The target was the exodeoxyribonuclease 7 small subunit from Chloroflexota.

Target sequence: MTNKNKSSFEAKIEKIEKIIDNLQSSQVGIDDSLILLEEAQNLAIECNKILSDAELKFSELREKFSSNDNLENH

Starting nanobody, numbered sequentially along the chain: EVQLVESGGGVVQPGGSLRLSCAASGFTFDLFSMAWYRQAAGIERELIASIDTVDTTDYVDSVKGRFTISRDNSENTMYLQMNSLRAEDTGLYYCARVRSWTKLPKYWGQGTLVTVSS

Modelled complex:
Amino acid sequence: MTNKNKSSFEAKIEKIEKIIDNLQSSQVGIDDSLILLEEAQNLAIECNKILSDAELKFSELREKFSSNDNLENH
Amino acid sequence: EVQLVESGGGVVQPGGSLRLSCAASGFTFDLFSMAWYRQAAGIERELIASIDTVDTTDYVDSVKGRFTISRDNSENTMYLQMNSLRAEDTGLYYCARVRSWTKLPKYWGQGTLVTVSS
């Protein structure tokens, strides 16, 4: 289903880029600018959570393989 | 300058379907979260469905599986497909532009009336 919908991470990055472009090139009122900045920040926080979860999972797999190697090689 | 105009309300029998539309103008539509609210007589408006800037949707339990929120960013329009309608779905339906995290609305349309005859 990734082809039908962009991945959650990619979709969020693309929206962040569009928000930044809108703020840089358009005359946006101050209230809407603050809302858009908040939206971009929230999307970035969500992207960081996705990356952190991936890093944690990878770290757990490395630790598991290192422990197995130590047990079997000793 | 922000304008939201609802349409598509009407009278239907229980079990019937309606599709509501919300035409938006005065802002860059695809960069804001949107929602549908409804108001039955004597009750405050209640959030029933929301759709964020990356098309993530959320629904209250009473409409899950029956209602589908969607958006067409190229047409600056949000939709609510309502199926399996019940008498308790009767009310005035509002389109709203909301903040994605709090769902607090700042702008509303005038509403479109949905009547489900029992």

All structures and binding outcomes here are computational estimates, and none was measured.

The first variant, p.Asp30Tyr in the binder's CDR1, had far lower predicted affinity than the starting design. Asp30 had formed salt bridges with target Lys15 and Lys18, which a neutral ring cannot replace. The variant could not be placed reliably, and the starting design remained the incumbent.

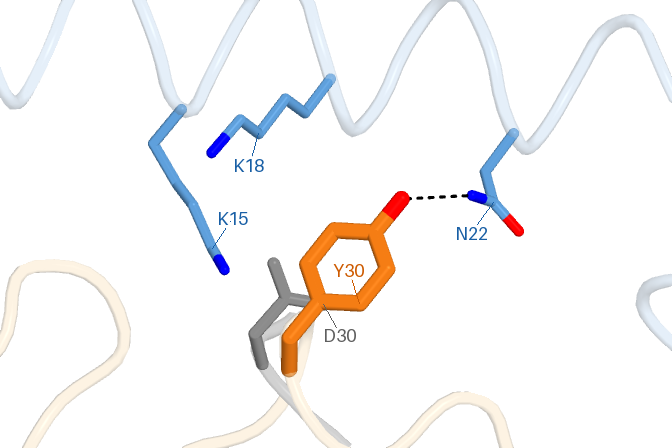
The p.Asp30Tyr site with target Lys15, Lys18 and Asn22, showing the old side chain in gray, the new one in orange and target residues in blue. Here and below, any dashes link polar atoms that lie close in one sampled model; the text counts only contacts that most of the models share.

The calculation disfavored the combination of p.Thr53Phe in CDR2 with p.Ser100Gly and p.Trp101Phe in CDR3. Binder Thr53 and Ser100 had hydrogen-bonded to target Glu39, while Trp101 lay against target Asn42. Removing the hydroxyls may have mattered, but no dependable model showed what replaced their contacts.

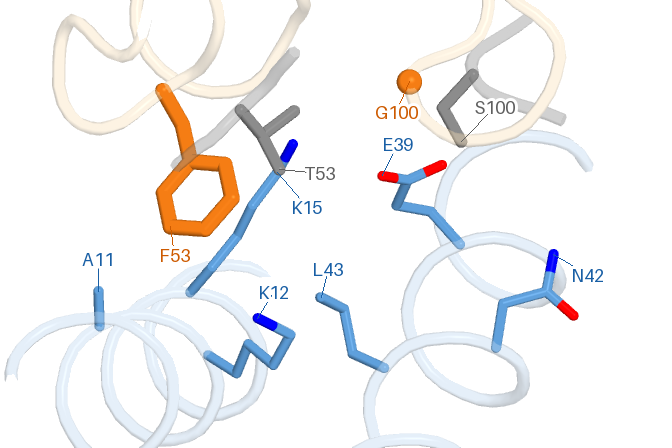
Mutations p.Thr53Phe and p.Ser100Gly near target Lys15, Glu39, Asn42 and Leu43.

Pairing p.Asp30Ser with p.Thr53Phe lowered predicted affinity. It removed the charge facing target Lys15 and Lys18 and the hydroxyl bonded to target Glu39. The binding geometry was uncertain, and either loss could have contributed.

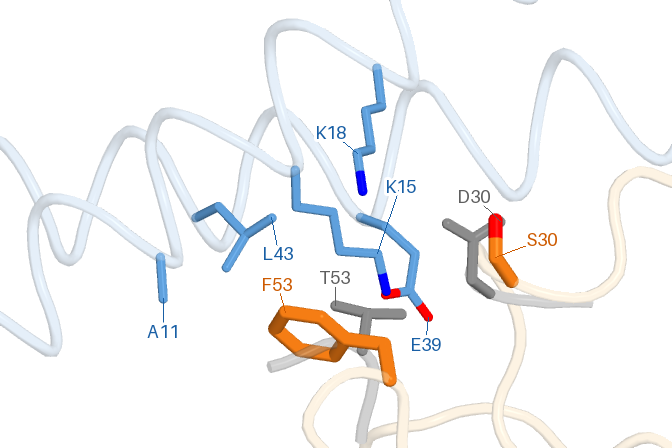
Mutations p.Thr53Phe and p.Asp30Ser with target Lys15, Lys18 and Glu39.

In CDR3, p.Arg97Asn was strongly disfavored. Arg97 had made a salt bridge with target Asp32, and asparagine is shorter and uncharged. No convincing complex emerged, suggesting that this charge pair helped anchor the binder.

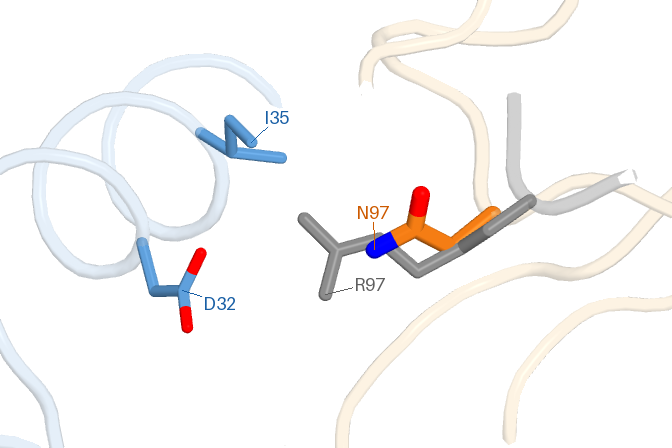
The p.Arg97Asn site beside target Asp32 and Ile35.

With p.Thr28Pro in CDR1, predicted affinity was higher, and this variant became the incumbent. Threonine's hydrogen bond to target Asn22 gave way to proline resting against Val28 in a target loop. That nonpolar contact, or a stiffer CDR1, apparently also outweighed the loss of a backbone hydrogen bond between binder Thr53 and target Lys15.

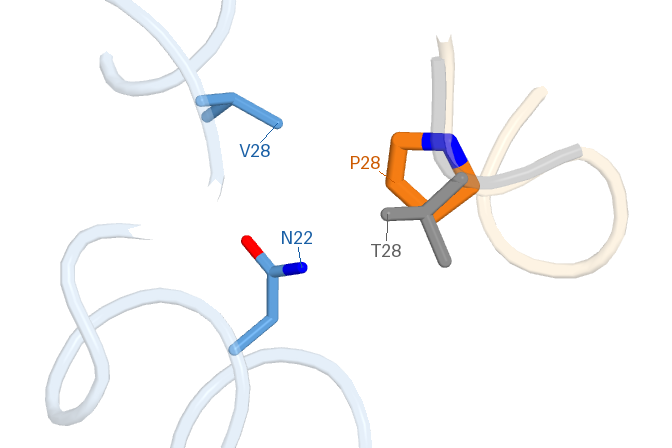
The p.Thr28Pro site with target Asn22 and Val28.

Introducing p.Asp30Trp left predicted affinity far below the incumbent's. As with tyrosine, a bulky aromatic replaced the carboxylate paired with target Lys15 and Lys18, and no trustworthy placement was found. This basic patch seemed to need an acidic partner.

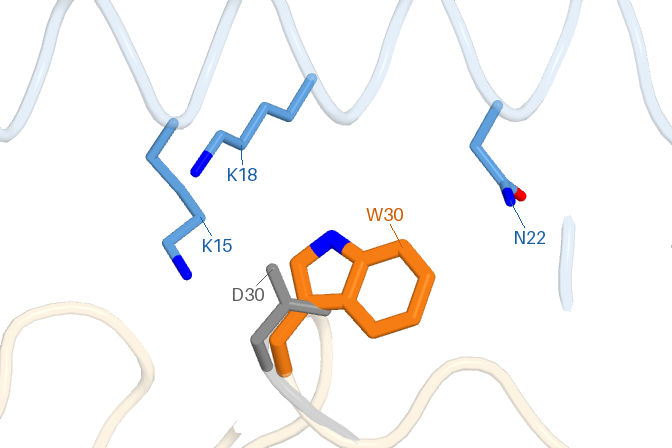
The p.Asp30Trp site with target Lys15, Lys18 and Asn22.

A variant carrying p.Asp30Tyr, p.Thr53Tyr and p.Arg97Lys was heavily disfavored. Its contacts could not be assigned with confidence. Because p.Asp30Tyr had been very costly alone, the result left open whether lysine could replace arginine opposite target Asp32.

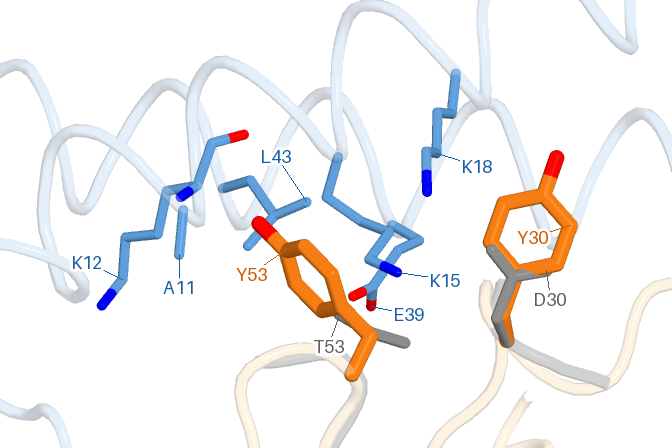
Mutations p.Thr53Tyr and p.Asp30Tyr laid onto the earlier design's pose, with target Lys15, Lys18 and Glu39.

The calculation favored p.Thr53Ile together with p.Leu104Glu in CDR3, and both were carried forward. Ile53 gave up the hydrogen bond to target Glu39 but stayed against Lys15 and Glu39 and reached Leu43, a plausible partner for an aliphatic side chain. Binder position 104 made no consistent contact before or after, although its contribution was not isolated. Elsewhere, binder Lys106 gained a salt bridge to target Asp32, and binder Leu31 lost touch with target Leu36.

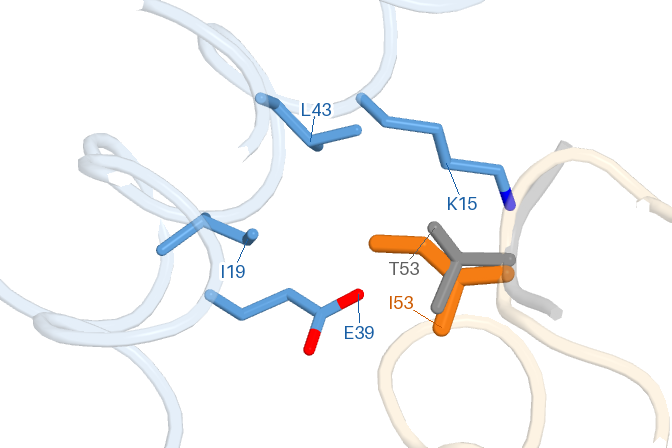
The p.Thr53Ile site among target Lys15, Ile19, Glu39 and Leu43.

The reversion p.Pro28Thr had lower predicted affinity, so proline stayed. Threonine recovered its hydrogen bond to target Asn22, and binder Leu31 again met target Leu36, but the contact with target Val28 and the bridge from binder Lys106 to target Asp32 disappeared. The preference for proline thus held in both backgrounds.

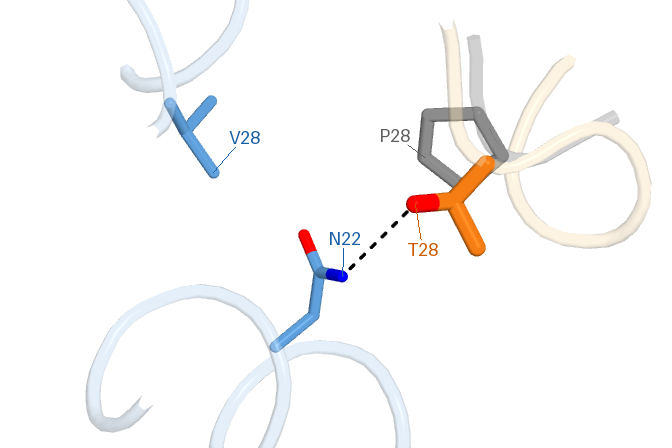
The p.Pro28Thr site with target Asn22 and Val28.

Together, the CDR3 mutations p.Ser100Tyr, p.Trp101Val and p.Lys106Asp raised predicted affinity and produced a new incumbent. Where Ser100 had hydrogen-bonded to target Glu39, Tyr100 lay along the target helix at Glu39, Asn42, Leu43 and Glu46, hydrogen-bonding to the last. Val101 kept the contact with target Asn42, while Asp106 lost the bridge to target Asp32 and only grazed Ile35. Binder Leu31 also regained target Leu36. Tyrosine's broader coverage was a plausible explanation, but no variant tested it alone.

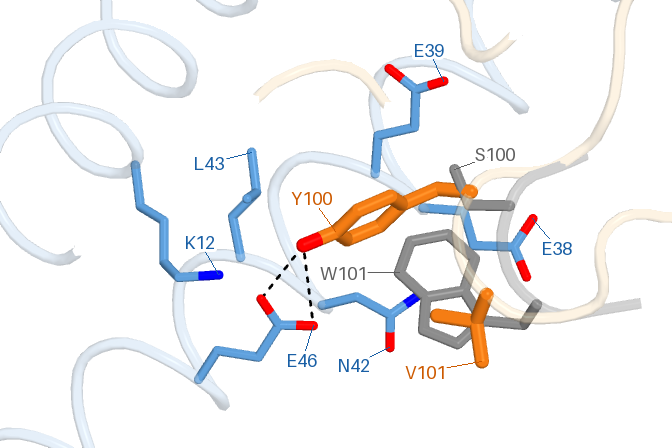
Mutations p.Ser100Tyr and p.Trp101Val with target Glu39, Asn42, Leu43 and Glu46.

For p.Leu31Tyr, p.Phe32Arg and p.Tyr100Lys combined, predicted affinity was much lower. In CDR1, Leu31 and Phe32 had covered a hydrophobic patch formed by target Ile19, Ile35 and Leu36. Added bulk and charge probably suited it poorly, and the Tyr100 ring was gone too, though no reliable structure separated these effects.

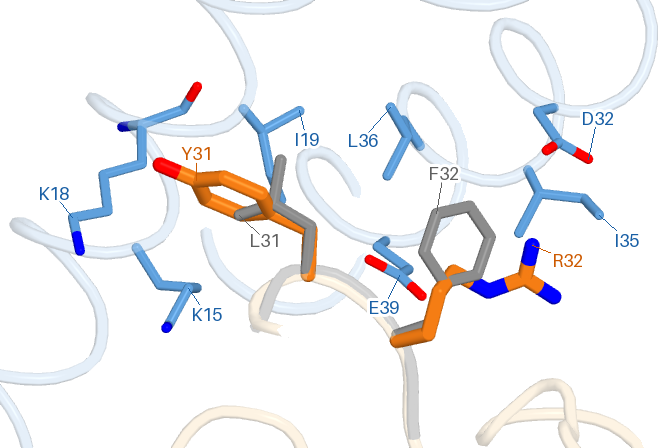
Mutations p.Leu31Tyr and p.Phe32Arg superimposed on the earlier design's pose, with target Ile19, Asp32, Ile35 and Leu36.

Combining p.Leu31Tyr with p.Arg97His was strongly disfavored by the calculation. Tyrosine may have crowded leucine's site by target Ile19 and Leu36, and the shorter, mostly neutral histidine would be a poor partner for target Asp32. The variant's orientation remained unresolved.

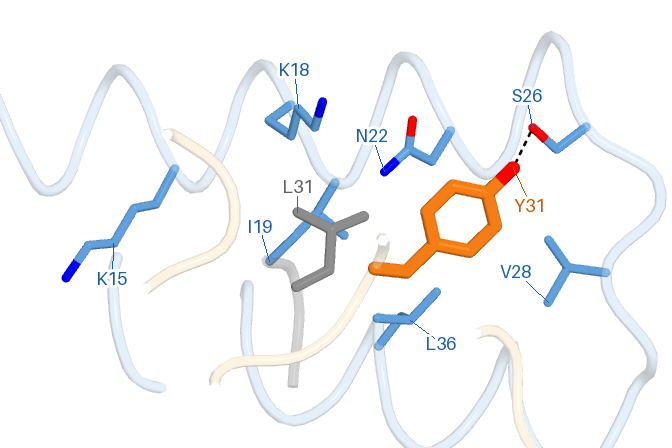
The p.Leu31Tyr site with target Lys18, Ile19, Asn22 and Leu36.

The set p.Phe32Tyr, p.Ile53Asn and p.Tyr100Phe gave far lower predicted affinity. Tyr32 retained the old contacts and added a hydrogen bond to target Asp32. Asn53 left target Glu39 and Leu43 while hydrogen-bonding with Lys15 and Lys18, and Phe100 exchanged target Asn42 and Glu46 for Lys15 and Ile19. Binder Asp30 lost its salt bridges and Pro28 its contact with target Val28, losses that the new hydrogen bonds apparently did not repay.

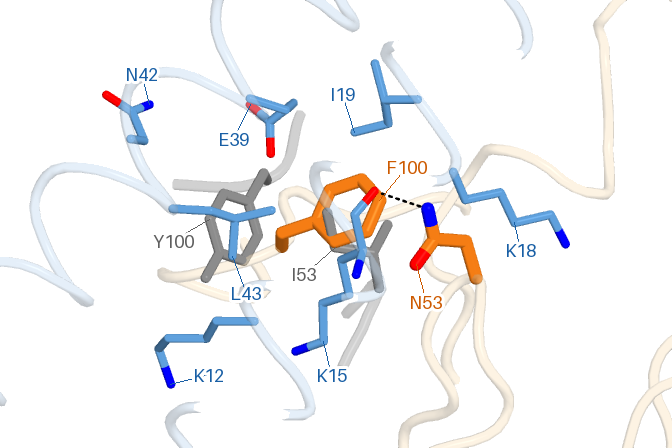
Mutations p.Tyr100Phe and p.Ile53Asn with target Lys15, Lys18, Ile19, Glu39 and Leu43.

With p.Phe27Ile, p.Phe32His and p.Val54Phe, predicted affinity fell sharply. In CDR2, Phe54 extended beyond target Ala11 and Lys12 to Lys6, Ser7, Lys15 and Leu43. However, His32 kept only target Leu36, and Ile27 lost a glancing contact with target Asp32. Binder Pro28 moved from target Val28 to Asn22, Asp30 lost its bridge to target Lys15, and Tyr100 left target Asn42. Wider coverage at one position did not seem to compensate for disruption elsewhere.

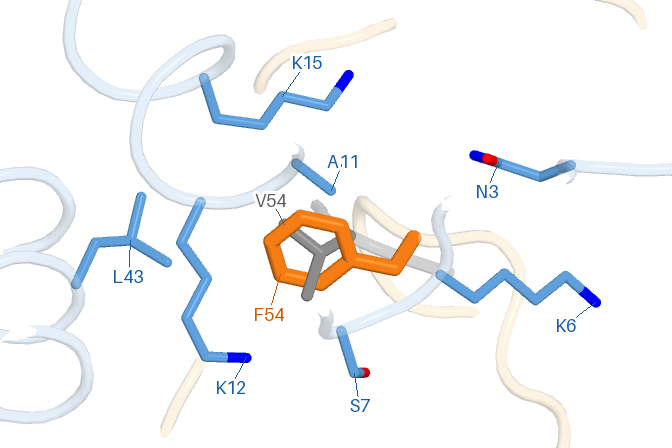
The p.Val54Phe site with target Lys6, Ser7, Ala11, Lys12, Lys15 and Leu43.

A variant with p.Phe32Ser, p.Tyr100Asn and p.Val101Tyr was heavily disfavored. Small polar side chains replaced the rings that had covered target Ile35 and Leu36 and the helix from Glu39 to Glu46. Lost packing was a likely cause, although the model was too uncertain to show new contacts.

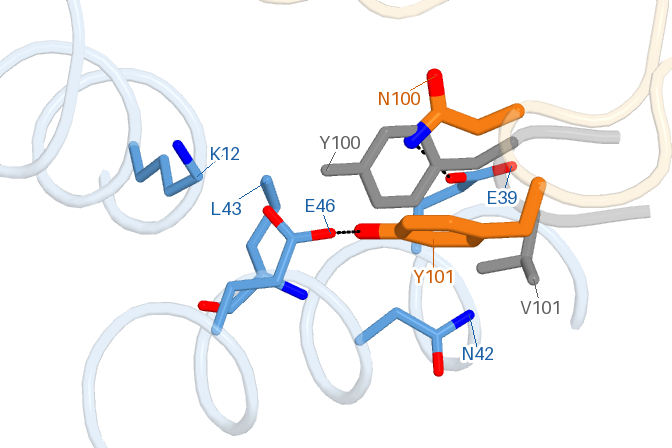
Mutations p.Tyr100Asn and p.Val101Tyr with target Glu39, Asn42, Leu43 and Glu46.

When p.Ser33His in CDR1 accompanied p.Arg99Met in CDR3, predicted affinity was much lower. His33 hydrogen-bonded to target Glu39, where serine had made no lasting contact. Met99 still touched target Ile35 but could not keep arginine's salt bridge to Glu38. Binder Ile53 and Tyr100 also came away from target Leu43, and Tyr100 no longer rested on target Glu46, so both charge pairing and packing may have suffered.

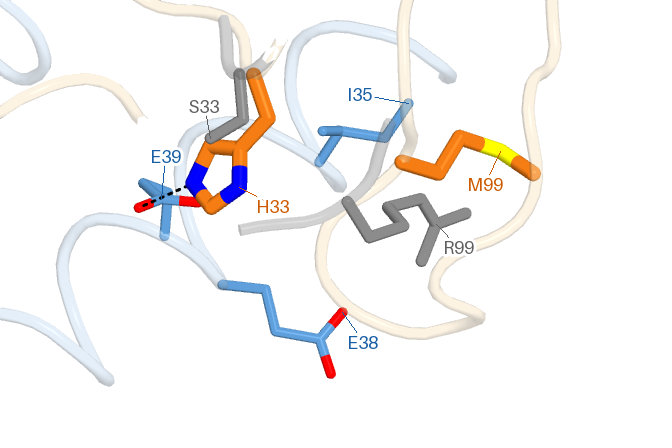
Mutations p.Arg99Met and p.Ser33His with target Ile35, Glu38 and Glu39.

The combination of p.Pro28Ser, p.Asp30Ser and p.Lys103Gly was disfavored relative to the incumbent. The binder shifted, with Ser28 hydrogen-bonding to target Asp32 and Ser30 merely brushing target Lys18. Position 103 in CDR3 had no persistent contact in either form. Binder Asp52 picked up a salt bridge to target Lys15, but this apparently did not offset the lost Asp30 bridges or the separation of Leu31 from target Ile19 and of Ile53 from target Glu39 and Leu43.

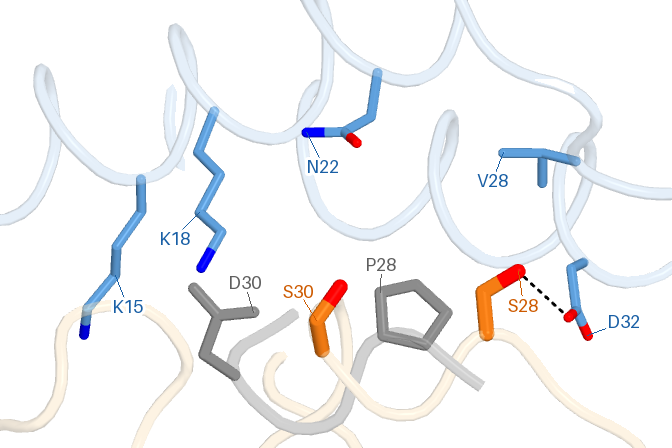
Mutations p.Pro28Ser and p.Asp30Ser with target Lys15, Lys18, Val28 and Asp32.

The best design overall carried p.Thr28Pro, p.Thr53Ile, p.Ser100Tyr, p.Trp101Val, p.Leu104Glu and p.Lys106Asp. Its interface was modelled with confidence, and its predicted affinity was far higher than that of the starting design.

Final sequence: EVQLVESGGGVVQPGGSLRLSCAASGFPFDLFSMAWYRQAAGIERELIASIDIVDTTDYVDSVKGRFTISRDNSENTMYLQMNSLRAEDTGLYYCARVRYVTKEPDYWGQGTLVTVSS

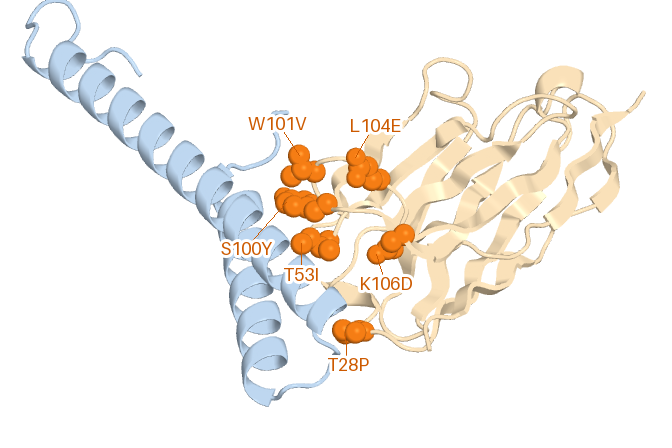
The whole final complex, with the target in pale blue, the binder in pale orange and side chains that differ from the start as orange spheres.

Against this target, the predictions favored a binder that combined nonpolar coverage of the helices with matched charges. The charged anchors were binder Asp30 opposite target Lys15 and Lys18, Arg97 opposite target Asp32, and Arg99 opposite target Glu38. Binder Leu31 and Phe32 supplied hydrophobic cover for target Ile19, Ile35 and Leu36. The favored design also had proline at 28 against target Val28, an aliphatic side chain at 53 reaching target Leu43, and tyrosine at 100 with its ring along the helix and a hydrogen bond to target Glu46. Compact valines sufficed at 54, by target Ala11 and Lys12, and at 101, by target Asn42.

Single mutations supported the preferences at binder positions 28, 30 and 97, while the rest were inferred from combinations. The calculation disfavored variants that neutralized the charged anchors, put aromatic rings at 30, 31, 53 or 54, or replaced Phe32 with a more polar residue, even when new contacts appeared in exchange.